Q: A tryptophan on one of the target's strands stands out at this site, with several nanobody side chains against it. The target is a PAS domain-containing protein from Rhodospirillales.

Target sequence: MIPEPAPPLPHWPGLAGRRIAWARAEDMVTLPPRRVFAWWTAHAENGPPPREAFDVTQFGDIAENLYIIAATPDGFELRLAGEEYIRLFGLRRGWVWQTESTDPVIRDSAALLAFVNRAGRPLRTLGRLELIERHWIELEALVCPLAPGADGVAKFLGCTAAIPST

Starting nanobody: QVQLAETGGGLVQPGGARTLSCAASESRITFIVMGWYRQAPGKPRELVAEISSIGALSYGDSLKGRFTISRDNAANTVNLQMNNLAPEDTALYYCNARRNYKGKSYEYWGQGTQVTVSS

In silico complex, binder last:
């Protein structure tokens, strides 16, 4: 069977400052995305692995970069977040990306998550935090779909790491 | 030096609507969170709504459904659409923004804009 080419990614104007691509192992430049993507691909033989297959005790070295998101009726809710993820974005458990929004950033962030769930394949994102005096911190992020459990709820395992400067 | 400038306060009738806006003086800083808090006379300051640079948000418990927060990351502005206003929404509304830089956390507050709901 000839492998089908990866479908083109949607255009998300609210996320224009990010470079978004299908995740590939050879593209990873930081440890947390590399470790998470290796786990995901190893457990994804018949589609996304279930949340329960992820054993966080084997990932203590990157636990601070991890997060878990689950779908809700209103959108997608942050259920768990490591301390580095919290430090980078200031988010807390219970924060929501709303599915219905006129705000382009909110709408497209939720749309990206919905797309990842439908596609059943991880996305990798490169972005920057702009600092005073044109100094930047570059970030590498990975978001992986997980199989819904018996509750039918879409879930995601992801991570974000700062890319070290030389 | 970062300054936050609120606009849109004033007097409004019960059941009415109002949009608050807040602009940061530094357009080239990415704030990780922007939002709104309020303080009514004799009451503690409380969260109204917050929104992250990556689109996640949180509302204060009693405000969901009536208030909508949005932001423009490029303009460093955050807006609060308030609908179906009632006298208990009378308060001084403060813009808040947070950022991290070189391992330090910075938090900024506006001077506040008064919203008064009266019959």
């Amino acid at each position: 069977m000839i492998p089908e080419p990866a479908p083109p990614l949607p255009h998300w104007p609210g996320l224009a400052g990010r470079r978004i691509a299908w995740a590939r192992a050879e593209d990873m430049v930081t440890l947390p995305p590399r470790r998470v993507f290796a786990w995901w691909t190893a457990h994804a033989e018949n589609g996304p692995p279930p949340r329960e297959a992820f054993d966080v005790t084997q990932f203590g070295d990157i636990a601070e970069n991890l997060y878990i998101i689950a779908a809700t009726p209103d959108g997608f809710e942050l259920r768990l977040a490591g301390e580095e993820y919290i430090r980078l974005f200031g988010l807390r458990r219970g924060w929501v990306w709303q599915t219905e929004s006129t705000d382009p950033v909110i709408r497209d962030s939720a749309a990206l998550l919905a797309f990842v769930n439908r596609a059943g394949r991880p996305l990798r994102t490169l972005g920057r935090l702009e600092l005073i005096e044109r100094h930047w911190i570059e970030l590498e992020a990975l978001v992986c779909p997980l199989a819904p459990g018996a509750d039918g709820v879409a879930k995601f395992l992801g991570c974000t790491a700062a890319i070290p400067s030389t | 030096q970062v300054q936050l400038a609120e606009t849109g306060g004033g007097l409004v009738q019960p059941g009415g609507a109002r949009t608050l806006s807040c602009a940061a003086s530094e357009s080239r800083i990415t704030f990780i969170v922007m939002g709104w808090y309020r303080q009514a006379p004799g009451k503690p300051r409380e969260l109204v709504a917050e929104i992250s640079s990556i689109g996640a948000l949180s509302y204060g418990d009693s405000l969901k459904g009536r208030f909508t927060i949005s932001r423009d990351n490029a303009a460093n502005t955050v807006n609060l659409q308030m609908n179906n206003l009632a006298p208990e929404d009378t308060a001084l509304y403060y813009c808040n923004a947070r950022r991290n830089y070189k391992g330090k956390s910075y938090e900024y507050w506006g001077q506040g804009t008064q919203v008064t709901v009266s019959s």

How is each candidate judged?

A: Against the baseline, the best design so far. Structures and binding effects alike are computed from a model of the interface, not measured. Mutations are always in the binder, and numbering is sequential along each chain.

Q: Is predicted binding lower or higher after I54P?

A: Much lower. In CDR2, I54 rests against target F89, L91 and W97, with backbone hydrogen bonds to W97 and S109. With proline, no reliable pose emerges. Its rigid ring and missing backbone NH may disrupt that arrangement.

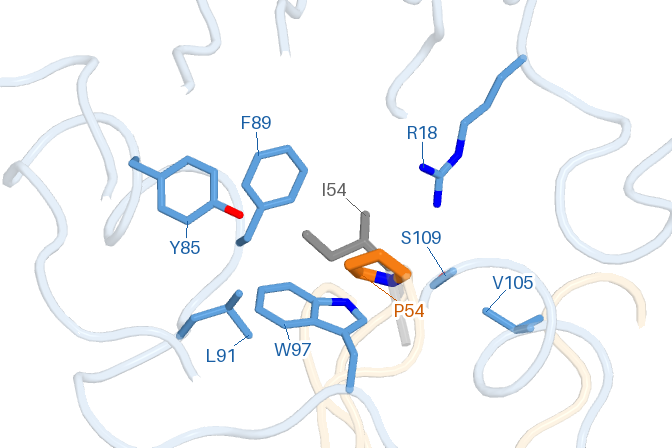
I54P overlaid on the baseline pose, with the old side chain gray, the new one orange, and target residues including F89, L91 and W97 blue. Only one of the repeated predictions is pictured each time, with dashes for its possible hydrogen bonds; the text counts only contacts that most of the models share.

Q: Does binding go down with T30I+I54Y?

A: Yes, the prediction falls sharply. Binder T30, in CDR1, normally touches target E130, while I54 occupies the hydrophobic patch. This candidate cannot be placed with confidence. Tyrosine may be too bulky, but either mutation could be responsible.

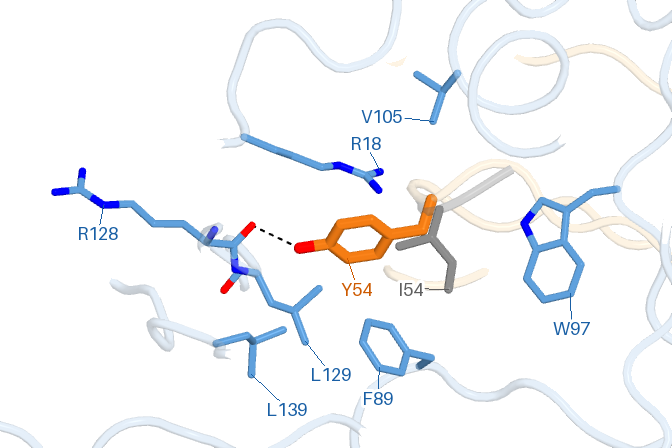
I54Y with target F89, W97 and V105.

Q: Would I54T be a gain or a loss?

A: A large predicted loss, again without a dependable pose. Threonine branches like isoleucine but is smaller and polar, probably a poor match for target F89, L91 and W97. The starting design remains the baseline.

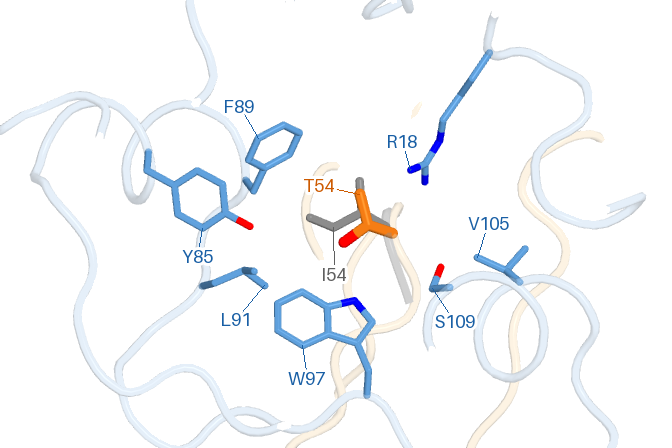
I54T overlaid on the baseline pose near target F89, L91 and W97.

Q: Is binding lower or higher after S58N?

A: Higher in the model, so it is kept. Both side chains at this CDR2 position lie against target W95. Binder G55 and N73 gain backbone hydrogen bonds to target Q98 and D103, respectively, while binder I51 and I54 lose some packing. The added bonds may outweigh that cost.

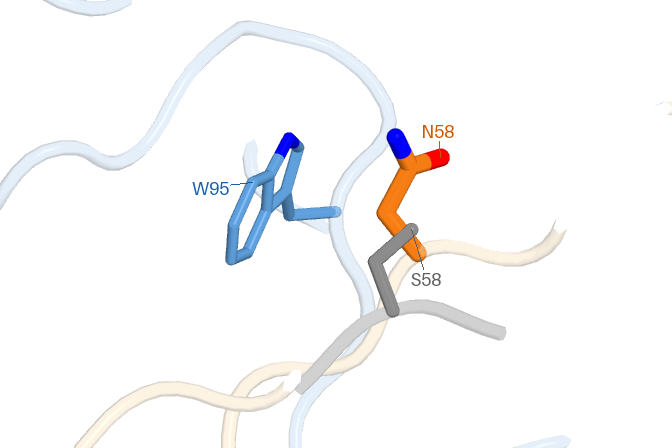
S58N beside target W95.

Q: Does A56G+L57T bring binding down?

A: No, predicted binding rises, and both join the baseline. Glycine largely gives up alanine's packing on target L91, W95 and W97. T57 keeps the backbone pairing with target V96 and adds a hydrogen bond to that backbone. Binder I54 also regains target F89 and L91. CDR2 may settle more comfortably, though neither mutation can take sole credit.

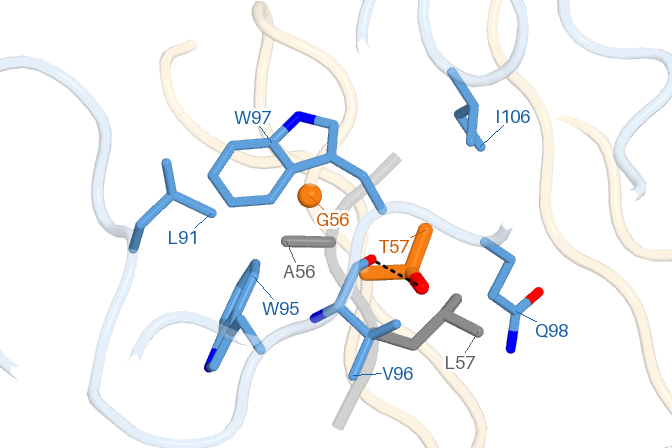
A56G+L57T near target W95, V96, W97 and Q98.

Q: Is I54L+Y59W a gain or a loss?

A: A heavy computed loss. L54 keeps its backbone bond to target W97 but stops packing against it. Binder Y59 only grazes target Q98, and W59 finds no lasting partner. Isoleucine's shape may matter, although the two effects are not separated.

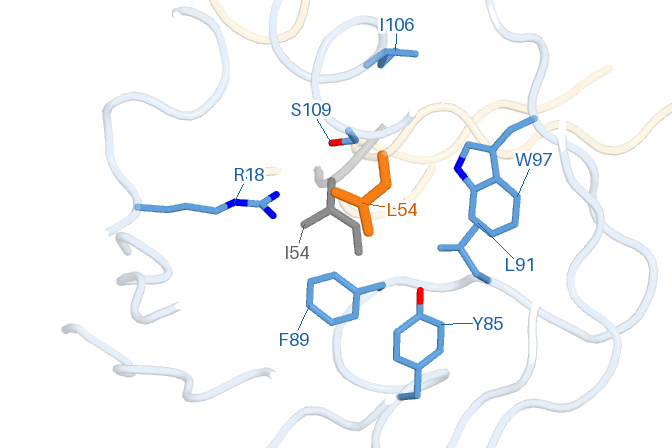
I54L among target F89, L91 and W97.

Q: Does R99I leave binding lower or higher?

A: Higher, as predicted by the model, and it carries forward. In CDR3, arginine merely brushes target L131 and I132, whereas isoleucine packs against both, plausibly a better match for these nonpolar side chains. Binder Y101 also gains contact with target L131, and binder I32 with target L88.

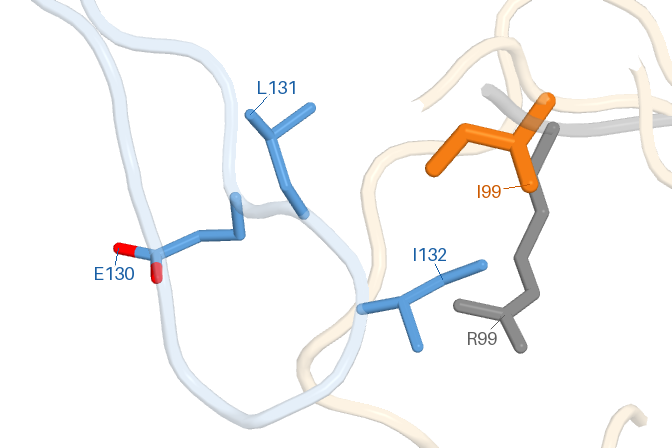
R99I beside target E130, L131 and I132.

Q: Does binding drop after N100W+K102N?

A: Yes, the predicted drop is steep. In CDR3, W100 still touches target R87 but lacks asparagine's hydrogen bond to its backbone. N102 loses lysine's faint contact with target E133 and H135. CDR1 contacts rearrange too, so no single cause stands out.

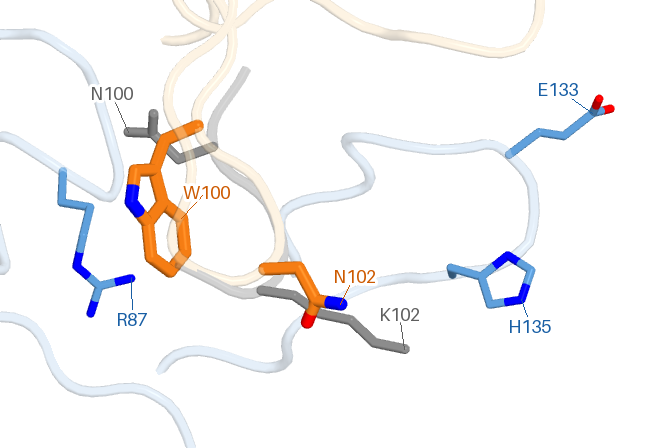
N100W+K102N with target R87, E133 and H135.

Q: Would S53T+Y106G be a gain or a loss?

A: A predicted loss. Position 53 in CDR2 hardly reaches the target either way, while glycine removes the CDR3 tyrosine's packing on target I132. Binder T30 also loses its hydrogen bonds to target E130. The missing ring is a plausible cause, but is not isolated.

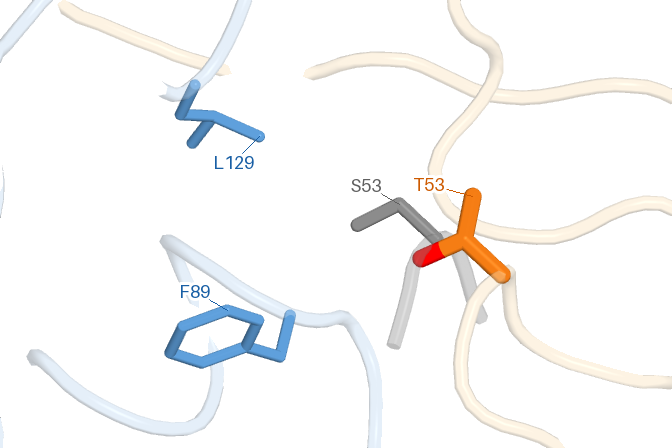
S53T near target F89 and L129.

Q: Is binding lower or higher with I51L?

A: Lower in the prediction. Both CDR2 side chains meet target I106, so the local contact does not explain it. Farther away, binder T30 loses its packing on target L129 and its bonds to E130, suggesting a subtle change in seating.

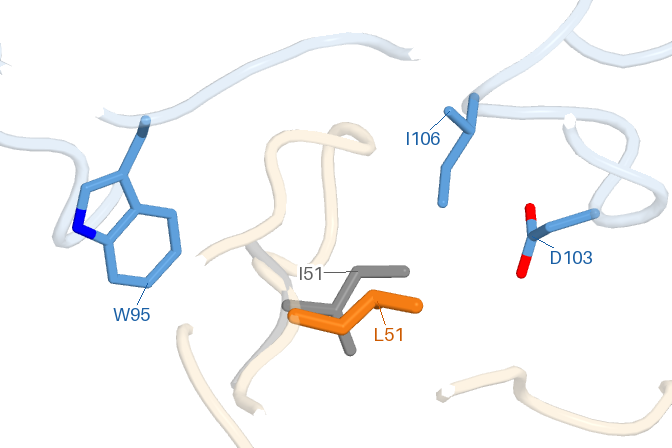
I51L with target W95, D103 and I106.

Q: Does I99P reduce binding?

A: Yes, modelled binding falls a long way. Proline retains target I132 but lets go of L131, and binder T30 loses its backbone pairing with target E130. The ring may constrain CDR3 unfavorably.

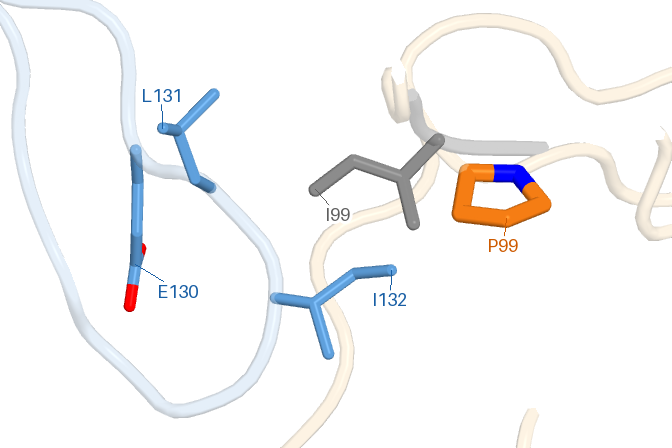
I99P beside target E130, L131 and I132.

Q: Is N58F a gain or a loss?

A: A large expected loss. Phenylalanine leans on target R92 instead of W95, and the pose shifts. Binder E50 gains a salt bridge to target R92, but binder T30 loses its bonds to target E130. The ring may be too large for asparagine's place.

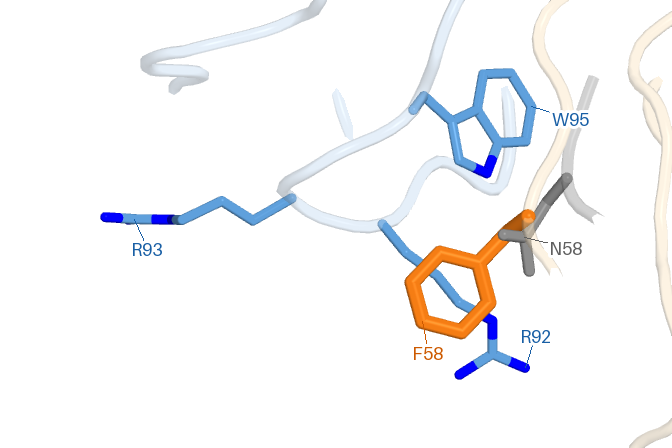
N58F near target R92, R93 and W95.

Q: Is binding lower or higher after I32L+I99L?

A: Far lower, by prediction. In CDR1, L32 keeps target L88 but loses F89, while L99 keeps target I132 but loses L131. Hydrophobicity scarcely changes, so branching probably matters at one or both positions.

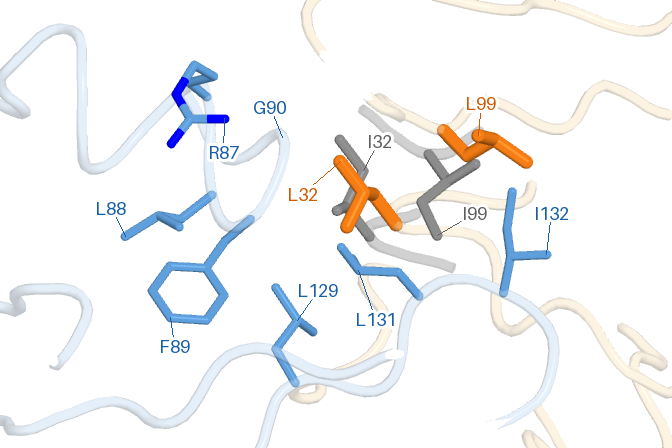
I32L+I99L with target L88, F89, L131 and I132.

Q: Does binding go down with G56N+Y106I?

A: Yes, drastically in the model, which finds no trustworthy pose. Binder G56 skims target L91 and the W95 strand, where asparagine may not fit. The pair also replaces the aromatic ring resting on target I132, so the cause is uncertain.

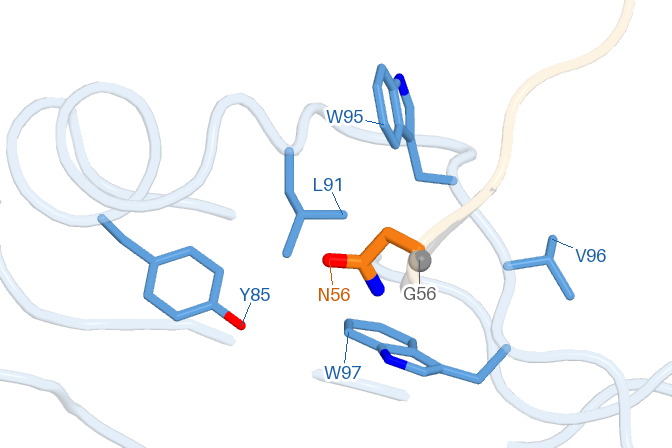
G56N overlaid on the baseline pose near target L91, W95 and W97.

Q: Would N58G be a gain or a loss?

A: A major predicted loss. Glycine leaves little of asparagine's contact with target W95, and binder T57 loses a hydrogen bond to target Q98. Reduced packing and a looser backbone may both contribute.

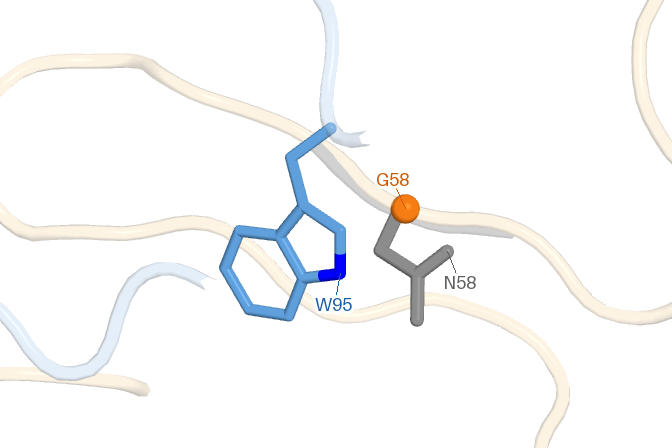
N58G beside target W95.

Q: Which design comes out best overall?

A: The one carrying A56G+L57T+N58 in CDR2, the last from S58N, together with R99I. Its modelled interface is confident, and its predicted binding is far better than the start's.

Final sequence: QVQLAETGGGLVQPGGARTLSCAASESRITFIVMGWYRQAPGKPRELVAEISSIGGTNYGDSLKGRFTISRDNAANTVNLQMNNLAPEDTALYYCNARINYKGKSYEYWGQGTQVTVSS

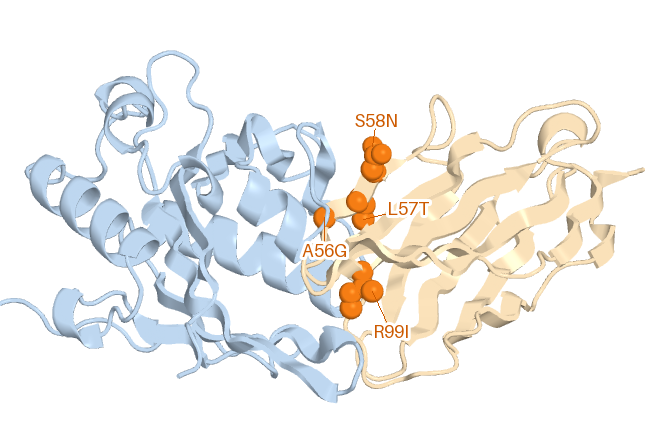
The final complex, with the target pale blue, the binder pale orange, and side chains that differ from the start as orange spheres.

Q: What does this target want from a binder?

A: The predictions favor closely fitted nonpolar side chains supported by backbone hydrogen bonds. In CDR2, that means I54 against target F89, L91 and W97, I51 against target I106, and a modest polar N58 on target W95. Binder G56 and T57 are favored as a pair, with T57 bonding to target V96.

In CDR3, they favor I99 against target L131 and I132. The best design also retains binder I32 on target L88 and F89, binder N100 bonded to target R87, and binder Y106 on target I132, though these are changed only in paired mutations. Binder T30 pairs with the backbone of target E130, a link missing from several poorer candidates.

The predictions argue against proline at binder position 54 or 99, threonine at 54, and either phenylalanine or glycine at 58. Even leucine is a doubtful substitute for the interface isoleucines, since every candidate making that swap fares worse.